# Mutating a minibinder against a CHAT domain-containing protein

The target is a CHAT domain-containing protein from Bacteroidota.

Target sequence, possibly one domain of the protein: MRGFRYIKNIYCLEGNWNTNPNSNQSIKPILELLKTTCGIRYIHIKCDTKTELLKYLRQFTFKRYKNYQILYIAFHGKSNCICTGKYSTTLTEFGEVLENSLDGKIIHFGSCSTLKTTNKHIRDFLNITNADSISGYSKKIDFIDSTALDLLYFKLLQNYKHCTKAQSELLKQNPELNNNLGAIFN

Starting minibinder: QTFFRKLVKSLKKMFNEDKDEKMQLAAILEKVLKYYEKSTKDKKDKEEIKDAIEELEKLMEKVKKNQ

Folding the sequences together gives this model.
Amino acid sequence: MRGFRYIKNIYCLEGNWNTNPNSNQSIKPILELLKTTCGIRYIHIKCDTKTELLKYLRQFTFKRYKNYQILYIAFHGKSNCICTGKYSTTLTEFGEVLENSLDGKIIHFGSCSTLKTTNKHIRDFLNITNADSISGYSKKIDFIDSTALDLLYFKLLQNYKHCTKAQSELLKQNPELNNNLGAIFN
Amino acid sequence: QTFFRKLVKSLKKMFNEDKDEKMQLAAILEKVLKYYEKSTKDKKDKEEIKDAIEELEKLMEKVKKNQ
């Protein structure tokens, strides 16, 4: 069976998508699809507050999660940050918590506009954390569109040893996603 | 391909749960399959993806009518 030679497991922190309390939006179903189709393992933790986010983000740095190469941050976003209710957490704060902890790993923001920020902030994050890649969106993006792109990316990550190859394949296959949705891969 | 069949099959198993969640997942999967269709060069793979999309669209219509 070709295409699944480089299994990368997912540690996912998901916030509350609801600006409307009647919405049941979640990315957890795509994690289940990846488990059943690619044989990946995942951890999914719902975080409603900044305190919970920081707690579980800090726990990701522990040795027990060394085989989880994908840190998936699925929250509402705005320029340079992710949102938990009235509080926000900046890329700089993420870098401080994750200092020297992402070697051999990637972080992906399934959030609107979080990577609408300066090249300096992105470079500083990569230098502080030692991450192989940071990715996300520089524009406001519909939940269905971003989640579809996230699923495509995570599937391609299982096909290639290096995340850069998965990223180039994703963008080659879907050039309109980069242009229309502001997908960022560094 | 095996991946495309597994995606649709997994979605069908999930349809005994929350219908709103299933419609959301089906919409996501349809976008994914359409991207693969556009980028796939092999004719047999392309037809398999088209068949999966068609099956998925029929399922989505059935769910919409029952809501």
């Amino acid at each position: 069976m070709r295409g699944f030679r480089y299994i990368k497991n997912i540690y996912c922190l998901e916030g509350n998508w609801n600006t409307n309390p009647n919405s049941n939006q979640s990315i957890k179903p795509i994690l289940e699809l990846l488990k059943t189709t690619c044989g990946i393992r995942y951890i999914h933790i719902k975080c409603d507050t900044k305190t919970e986010l920081l707690k579980y983000l800090r726990q990701f740095t522990f040795k027990r999660y060394k085989n989880y190469q994908i840190l998936y941050i699925a929250f509402h976003g705005k320029s340079n940050c992710i949102c938990t209710g009235k509080y926000s957490t900046t890329l700089t704060e993420f870098g401080e918590v994750l200092e020297n902890s992402l070697d051999g790993k990637i972080i992906h923001f399934g959030s609107c506009s979080t990577l609408k920020t300066t090249n300096k902030h992105i470079r500083d994050f990569l230098n502080i954390t030692n991450a192989d890649s940071i990715s996300g969106y520089s524009k406001k993006i519909d939940f269905i569109d971003s989640t579809a792109l996230d699923l495509l990316y995570f599937k391609l990550l299982q096909n290639y040893k290096h995340c850069t190859k998965a990223q180039s394949e994703l963008l080659k296959q879907n050039p309109e996603l980069n242009n229309n949705l502001g997908a960022i891969f560094n | 391909q095996t991946f495309f069949r597994k995606l649709v099959k997994s979605l069908k198993k999930m349809f005994n749960e929350d219908k709103d969640e299933k419609m959301q997942l089906a919409a996501i999967l349809e976008k994914v399959l359409k991207y693969y269709e556009k980028s796939t060069k092999d004719k047999k793979d392309k037809e398999e993806i088209k068949d999966a999309i068609e099956e998925l669209e029929k399922l989505m219509e059935k769910v919409k009518k029952n809501q």

All structures here are computed, and every verdict on binding is a prediction drawn from a modeled interface, not a measurement.

## The faces of the two binder helices

The first variant carries K31M, in the binder's helix 2, and is predicted to bind worse than the starting design. K31 lies against the target's I144 and D145 and forms a salt bridge with D145. Methionine keeps a long, flexible chain but has no charge to offer the aspartate. The variant cannot be placed reliably on the target, so the lost charge pair is a likely cause, though only an inferred one.

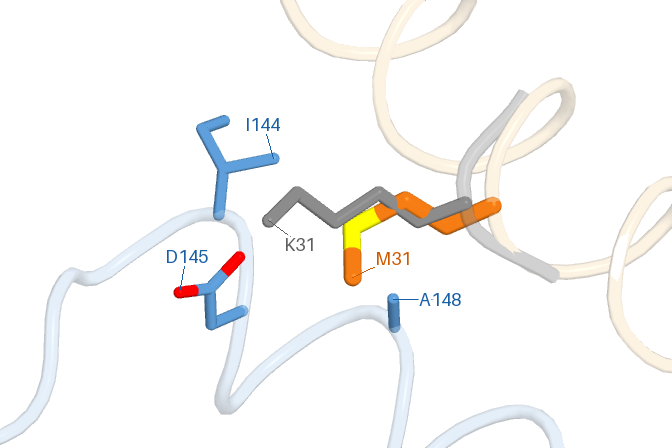
K31M beside the target's I144, D145 and A148, with the old side chain gray, the new one orange and target residues blue. Here and below, any dashes link polar atoms that lie close in one sampled model; the discussion ignores those that don't recur across predictions.

Combining L25N and K31G, both in helix 2, gives a variant predicted to bind far worse. The binder's L25 covers the target's P29 and L33, and asparagine would bring a polar amide to that nonpolar surface. Glycine at 31 removes the salt bridge and tends to destabilize a helix. Again no trustworthy bound structure emerges, and the damage cannot be divided between the two mutations. The starting design remains the current lead.

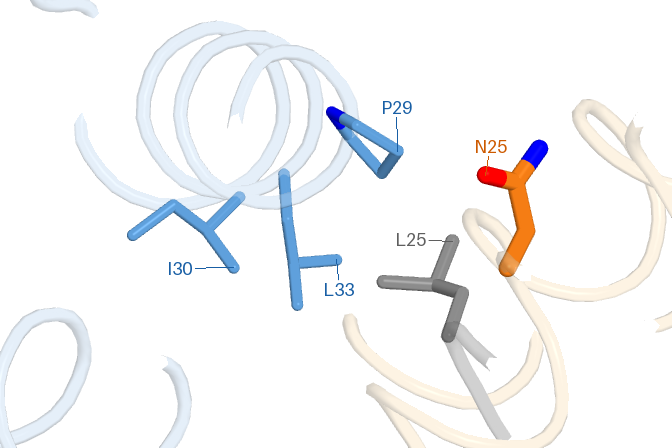
L25N with the target's P29, I30 and L33.

With K6R, in helix 1, predicted binding is about the same. Lysine and arginine both rest against the target's T37. One long, positive side chain replaces another and does the same job, and the mutation is not kept.

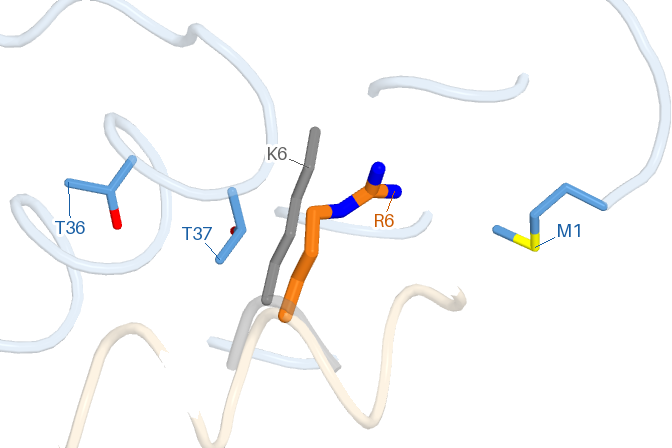
K6R with the target's M1, T36 and T37.

L25T is predicted to bind better. Where leucine reaches both P29 and L33 of the target, the shorter threonine touches only P29. Losing a contact does not explain a gain, although a smaller side chain may let the neighboring surfaces settle together more easily. Position 25 evidently does not need a large hydrophobic residue, and this variant becomes the current lead.

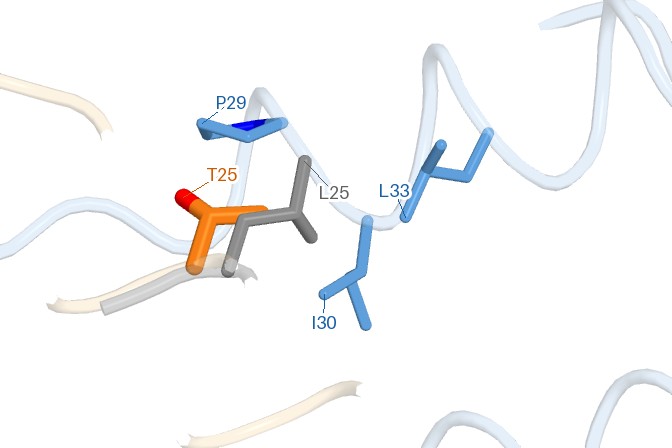
L25T with the target's P29, I30 and L33.

Farther along helix 2, Y36F is predicted to bind worse than the current lead. Both rings lie against the target's L152, so the contacts do not account for the drop. The only chemical difference is the tyrosine hydroxyl, which may suit a partly exposed site with polar neighbors. Y36 stays.

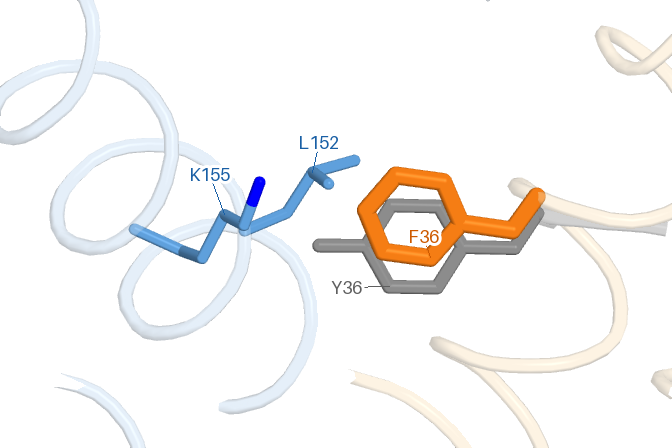
Y36F with the target's L152 and K155.

## Around the binder's connecting loop

The variant with E17F, in the loop between the helices, is predicted to bind far better. The glutamate has no lasting contact with the target, whereas phenylalanine lies against the target's P29 and E32. Aromatic rings stack well on proline, and the mutation also removes a negative charge near E32, so both effects plausibly help.

Helix 1 adjusts as well. The binder's F3 trades the target's T37 for L34, and the binder's F4 gains the target's L151 and L152. Meanwhile, the binder's S10 loses its hydrogen bond to T36, and its M14 leaves P29. Some of the benefit may therefore come from how the whole binder sits. E17F joins L25T in the current lead.

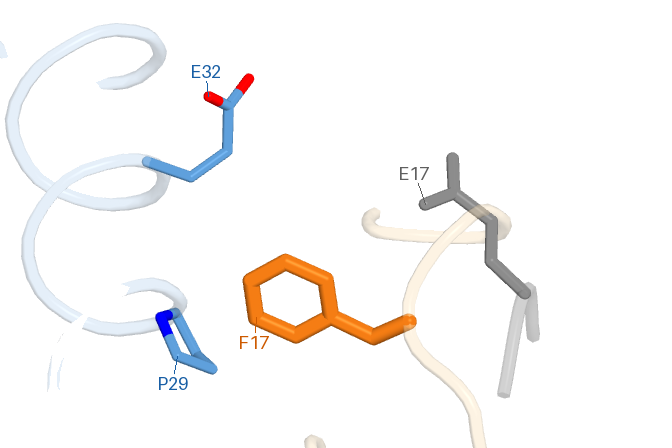
E17F with the target's P29 and E32.

D20H, at the start of helix 2, makes little difference to predicted binding. Aspartate hydrogen-bonds to the target's N24, while histidine simply leans against it. Elsewhere, the binder's K6 gains a hydrogen bond to the backbone of the target's M1. Exposed hydrogen bonds compete with water and often contribute little, which may be why the exchange is neutral. The current lead keeps D20.

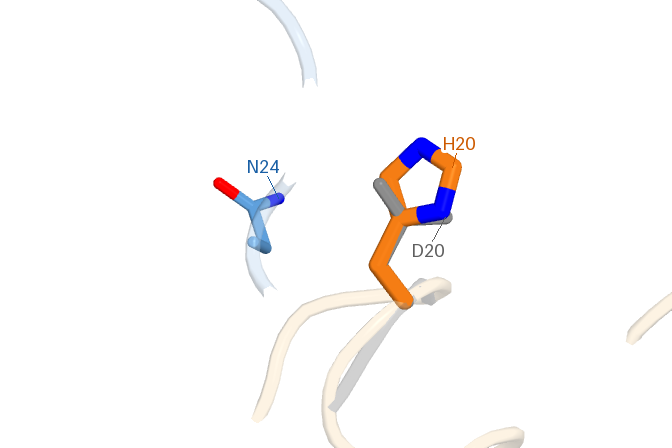
D20H with the target's N24.

## Where the far end of helix 2 meets the start of helix 1

Y35N is predicted to bind about as well as the current lead. In this model, the binder's tyrosine rests on the target's N174. Asparagine hydrogen-bonds to that residue and touches L177. The binder's F4 also gains the target's K155 and its K31 presses closer to D145, while its K6 leaves M1. A small polar residue can apparently stand in for the ring here, but with no advantage, so Y35 stays.

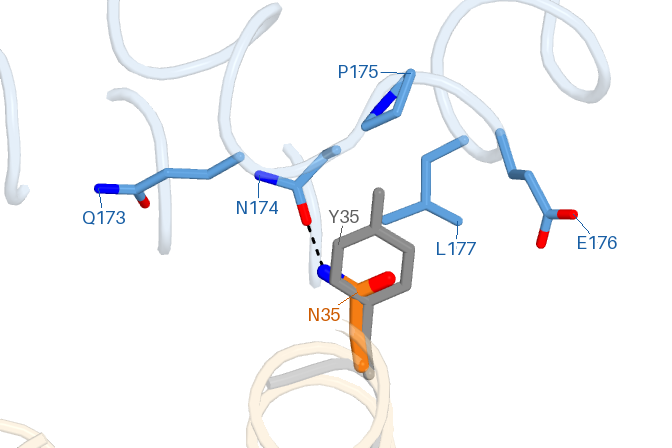
Y35N with the target's Q173, N174, P175, E176 and L177.

Together, F4L in helix 1 and S39T in helix 2 leave predicted binding roughly unchanged. The binder's F4 covers the target's L151 and L152, but leucine only grazes L152. S39 brushes the target's Q173, and threonine makes no consistent contact. The binder's Y36 moves its hydrogen bond from Q173 to N174, while its F3 and K31 lose touch with the target's F4 and A148, respectively. Either the lost contacts matter little or the rearrangement offsets them. Neither mutation is carried forward.

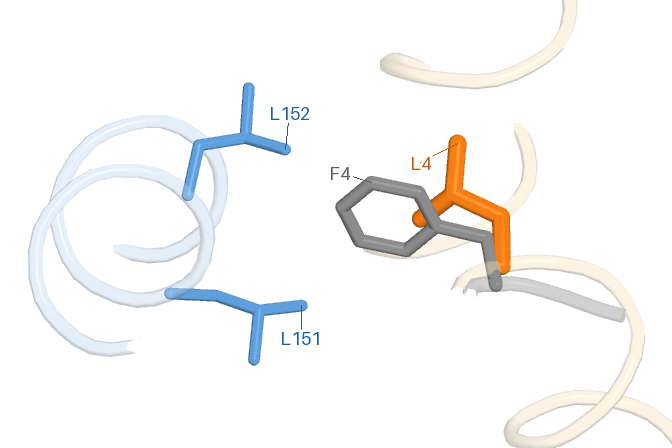
F4L with the target's L151 and L152.

The pair V32A and S39A, both in helix 2, is predicted to bind better. Alanine at 32 still meets the target's A148 and L152, as valine does, and alanine at 39 sits against Q173, which serine hardly reaches. The binder's Q24, L29 and K31 gain contact with the target's Q25, L33 and D145, respectively, while its Y36 gives up L152 and the hydrogen bond to Q173.

This pattern suggests that smaller side chains let helix 2 lie closer to the target. Alanine also favors a helix more than valine or serine does. Neither mutation is tested alone, so the credit belongs to the pair, and both enter the current lead.

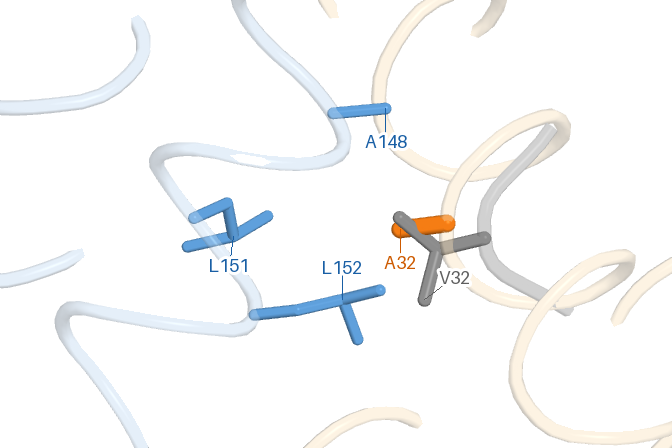
V32A with the target's A148, L151 and L152.

For Y35F, the prediction is essentially no change in binding. In the current lead, the binder's Y35 now lies among the target's L149, L152 and L181. Phenylalanine keeps these contacts and adds A148, but the salt bridge between the binder's K38 and the target's E176 disappears. The hydroxyl seems dispensable on this leucine-rich surface, yet removing it brings no net gain, and tyrosine is retained.

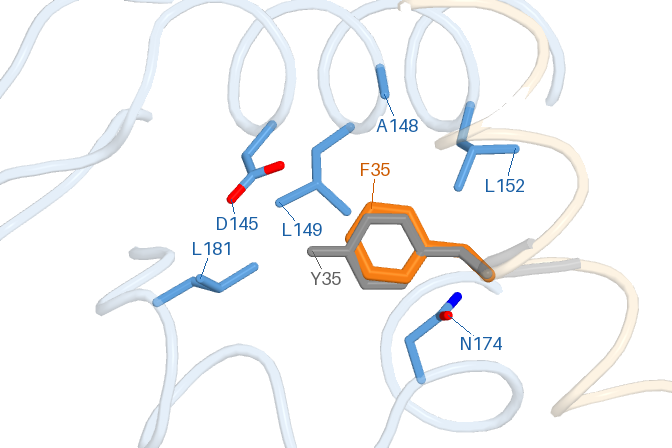
Y35F with the target's D145, A148, L149, L152, N174 and L181.

## Along helix 1 and the side of helix 2

T2E, near the binder's N-terminus, is predicted to bind much like the current lead. Threonine only skims the target's M1, while glutamate lies against it and hydrogen-bonds to its backbone. Chain ends are often mobile, so a bond to this one may be worth little. The mutation is not adopted.

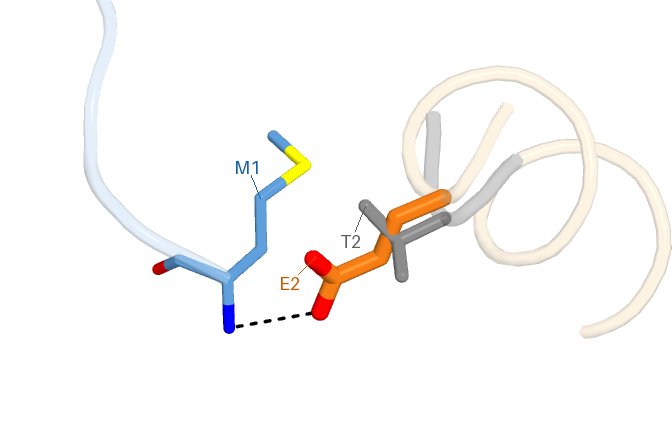
T2E with the target's M1.

Predicted binding also holds steady with A27Q, in helix 2. Alanine and glutamine each touch the target's I144, and elsewhere the binder's L7 gains the target's L34. The longer side chain finds no new partner of its own, which suggests that its amide points toward water. A27 stays.

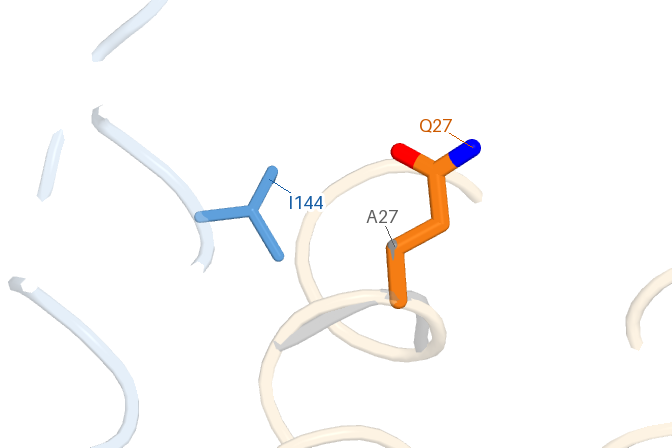
A27Q with the target's I144.

K9H, in helix 1, is predicted to bind neither better nor worse. Neither side chain has a persistent contact with the target, so changing shape and charge here probably leaves the interface alone. The current lead keeps K9.

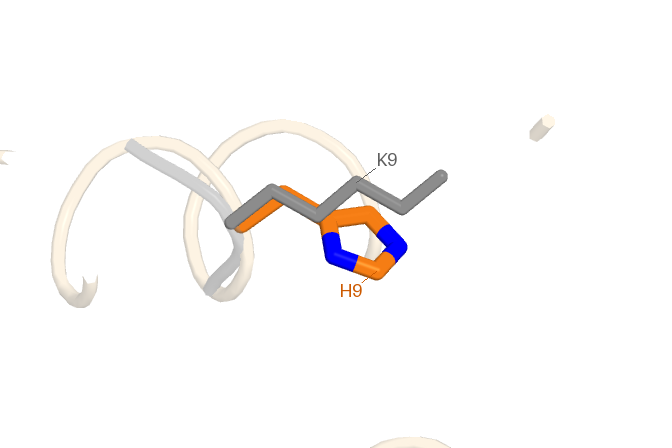
K9H, with no target residue close enough to be drawn.

A variant with S10N in helix 1 and K38E in helix 2 is predicted to bind far worse. In the current lead, the binder's S10 fits against the target's T37 and hydrogen-bonds to it, and the binder's K38 forms a salt bridge with the target's E176. Asparagine may be too bulky for the first site, and glutamate would turn attraction into repulsion at the second. The model finds no dependable placement for the variant, so both explanations are inferences, and either mutation could be responsible. Neither is kept.

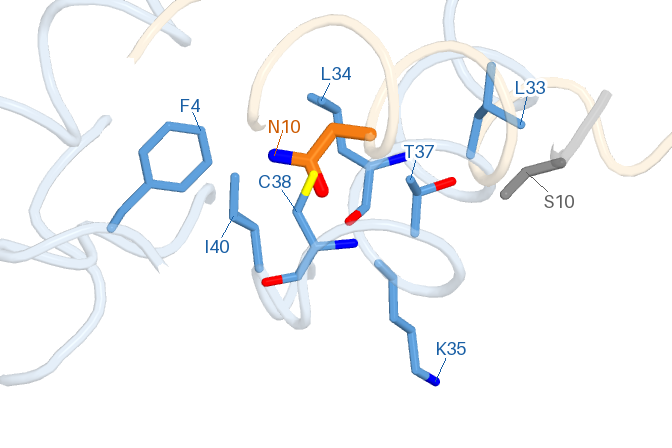
S10N, with the variant laid onto the earlier design's pose, beside the target's F4, L33, L34, K35, T37, C38 and I40.

A27M has no clear effect on predicted binding. Methionine touches the target's I144, just as alanine and glutamine do. Extra length at this position seems to go unused whether it is polar or nonpolar, and alanine remains.

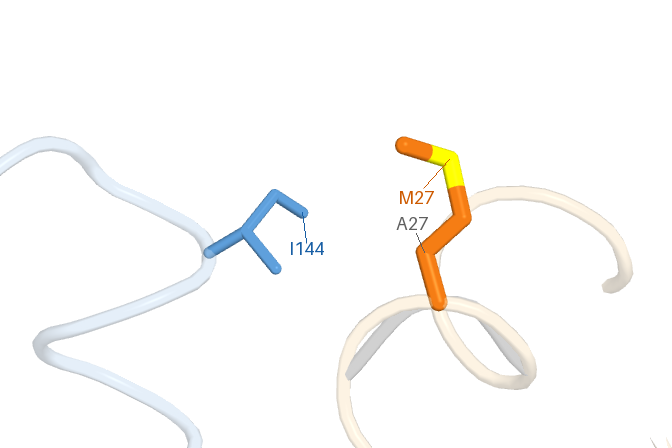
A27M with the target's I144.

## What this target wants from a binder

The best design carries E17F, L25T, V32A and S39A. It is predicted to bind far better than the starting design, and its interface is modeled with confidence.

Final sequence: QTFFRKLVKSLKKMFNFDKDEKMQTAAILEKALKYYEKATKDKKDKEEIKDAIEELEKLMEKVKKNQ

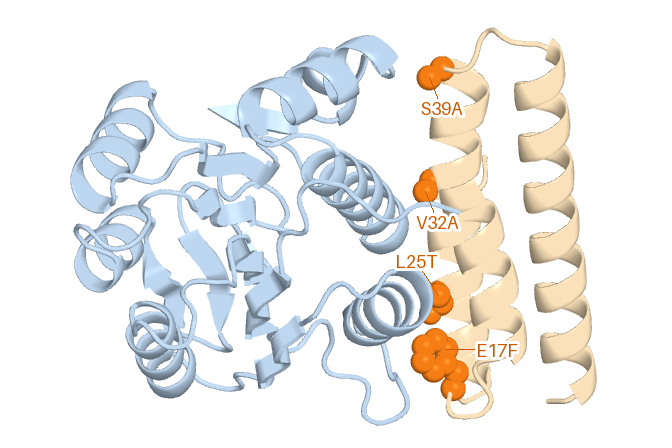
The whole final complex, with the target pale blue, the binder pale orange and the side chains that differ from the start as orange spheres.

The predictions favor a nonpolar center with close-fitting helices. On helix 1, the binder's F3, F4 and L7 cover target residues including L33, L34, L151 and L152. On helix 2, the binder's I28 meets the target's I30, I144, T147 and A148, though I28, F3 and L7 are never mutated and their roles rest on the structure alone. The clearest gain from a single mutation comes from an aromatic ring at binder position 17, against the target's P29 and E32. Small side chains do well along helix 2: threonine at 25, and alanines at 32 and 39 taken together.

Around that center, the predictions favor keeping the binder's K31 opposite the target's D145, and tyrosine over phenylalanine at 36. With less certainty, since they are only changed together, they also favor the binder's S10 beside the target's T37 and its K38 opposite E176. Binder positions 2, 6, 9, 20, 27 and 35 accept the substitutions tried without a predicted gain. The changes to avoid are removing the charge at 31, with or without asparagine at 25, and combining a larger residue at 10 with a reversed charge at 38.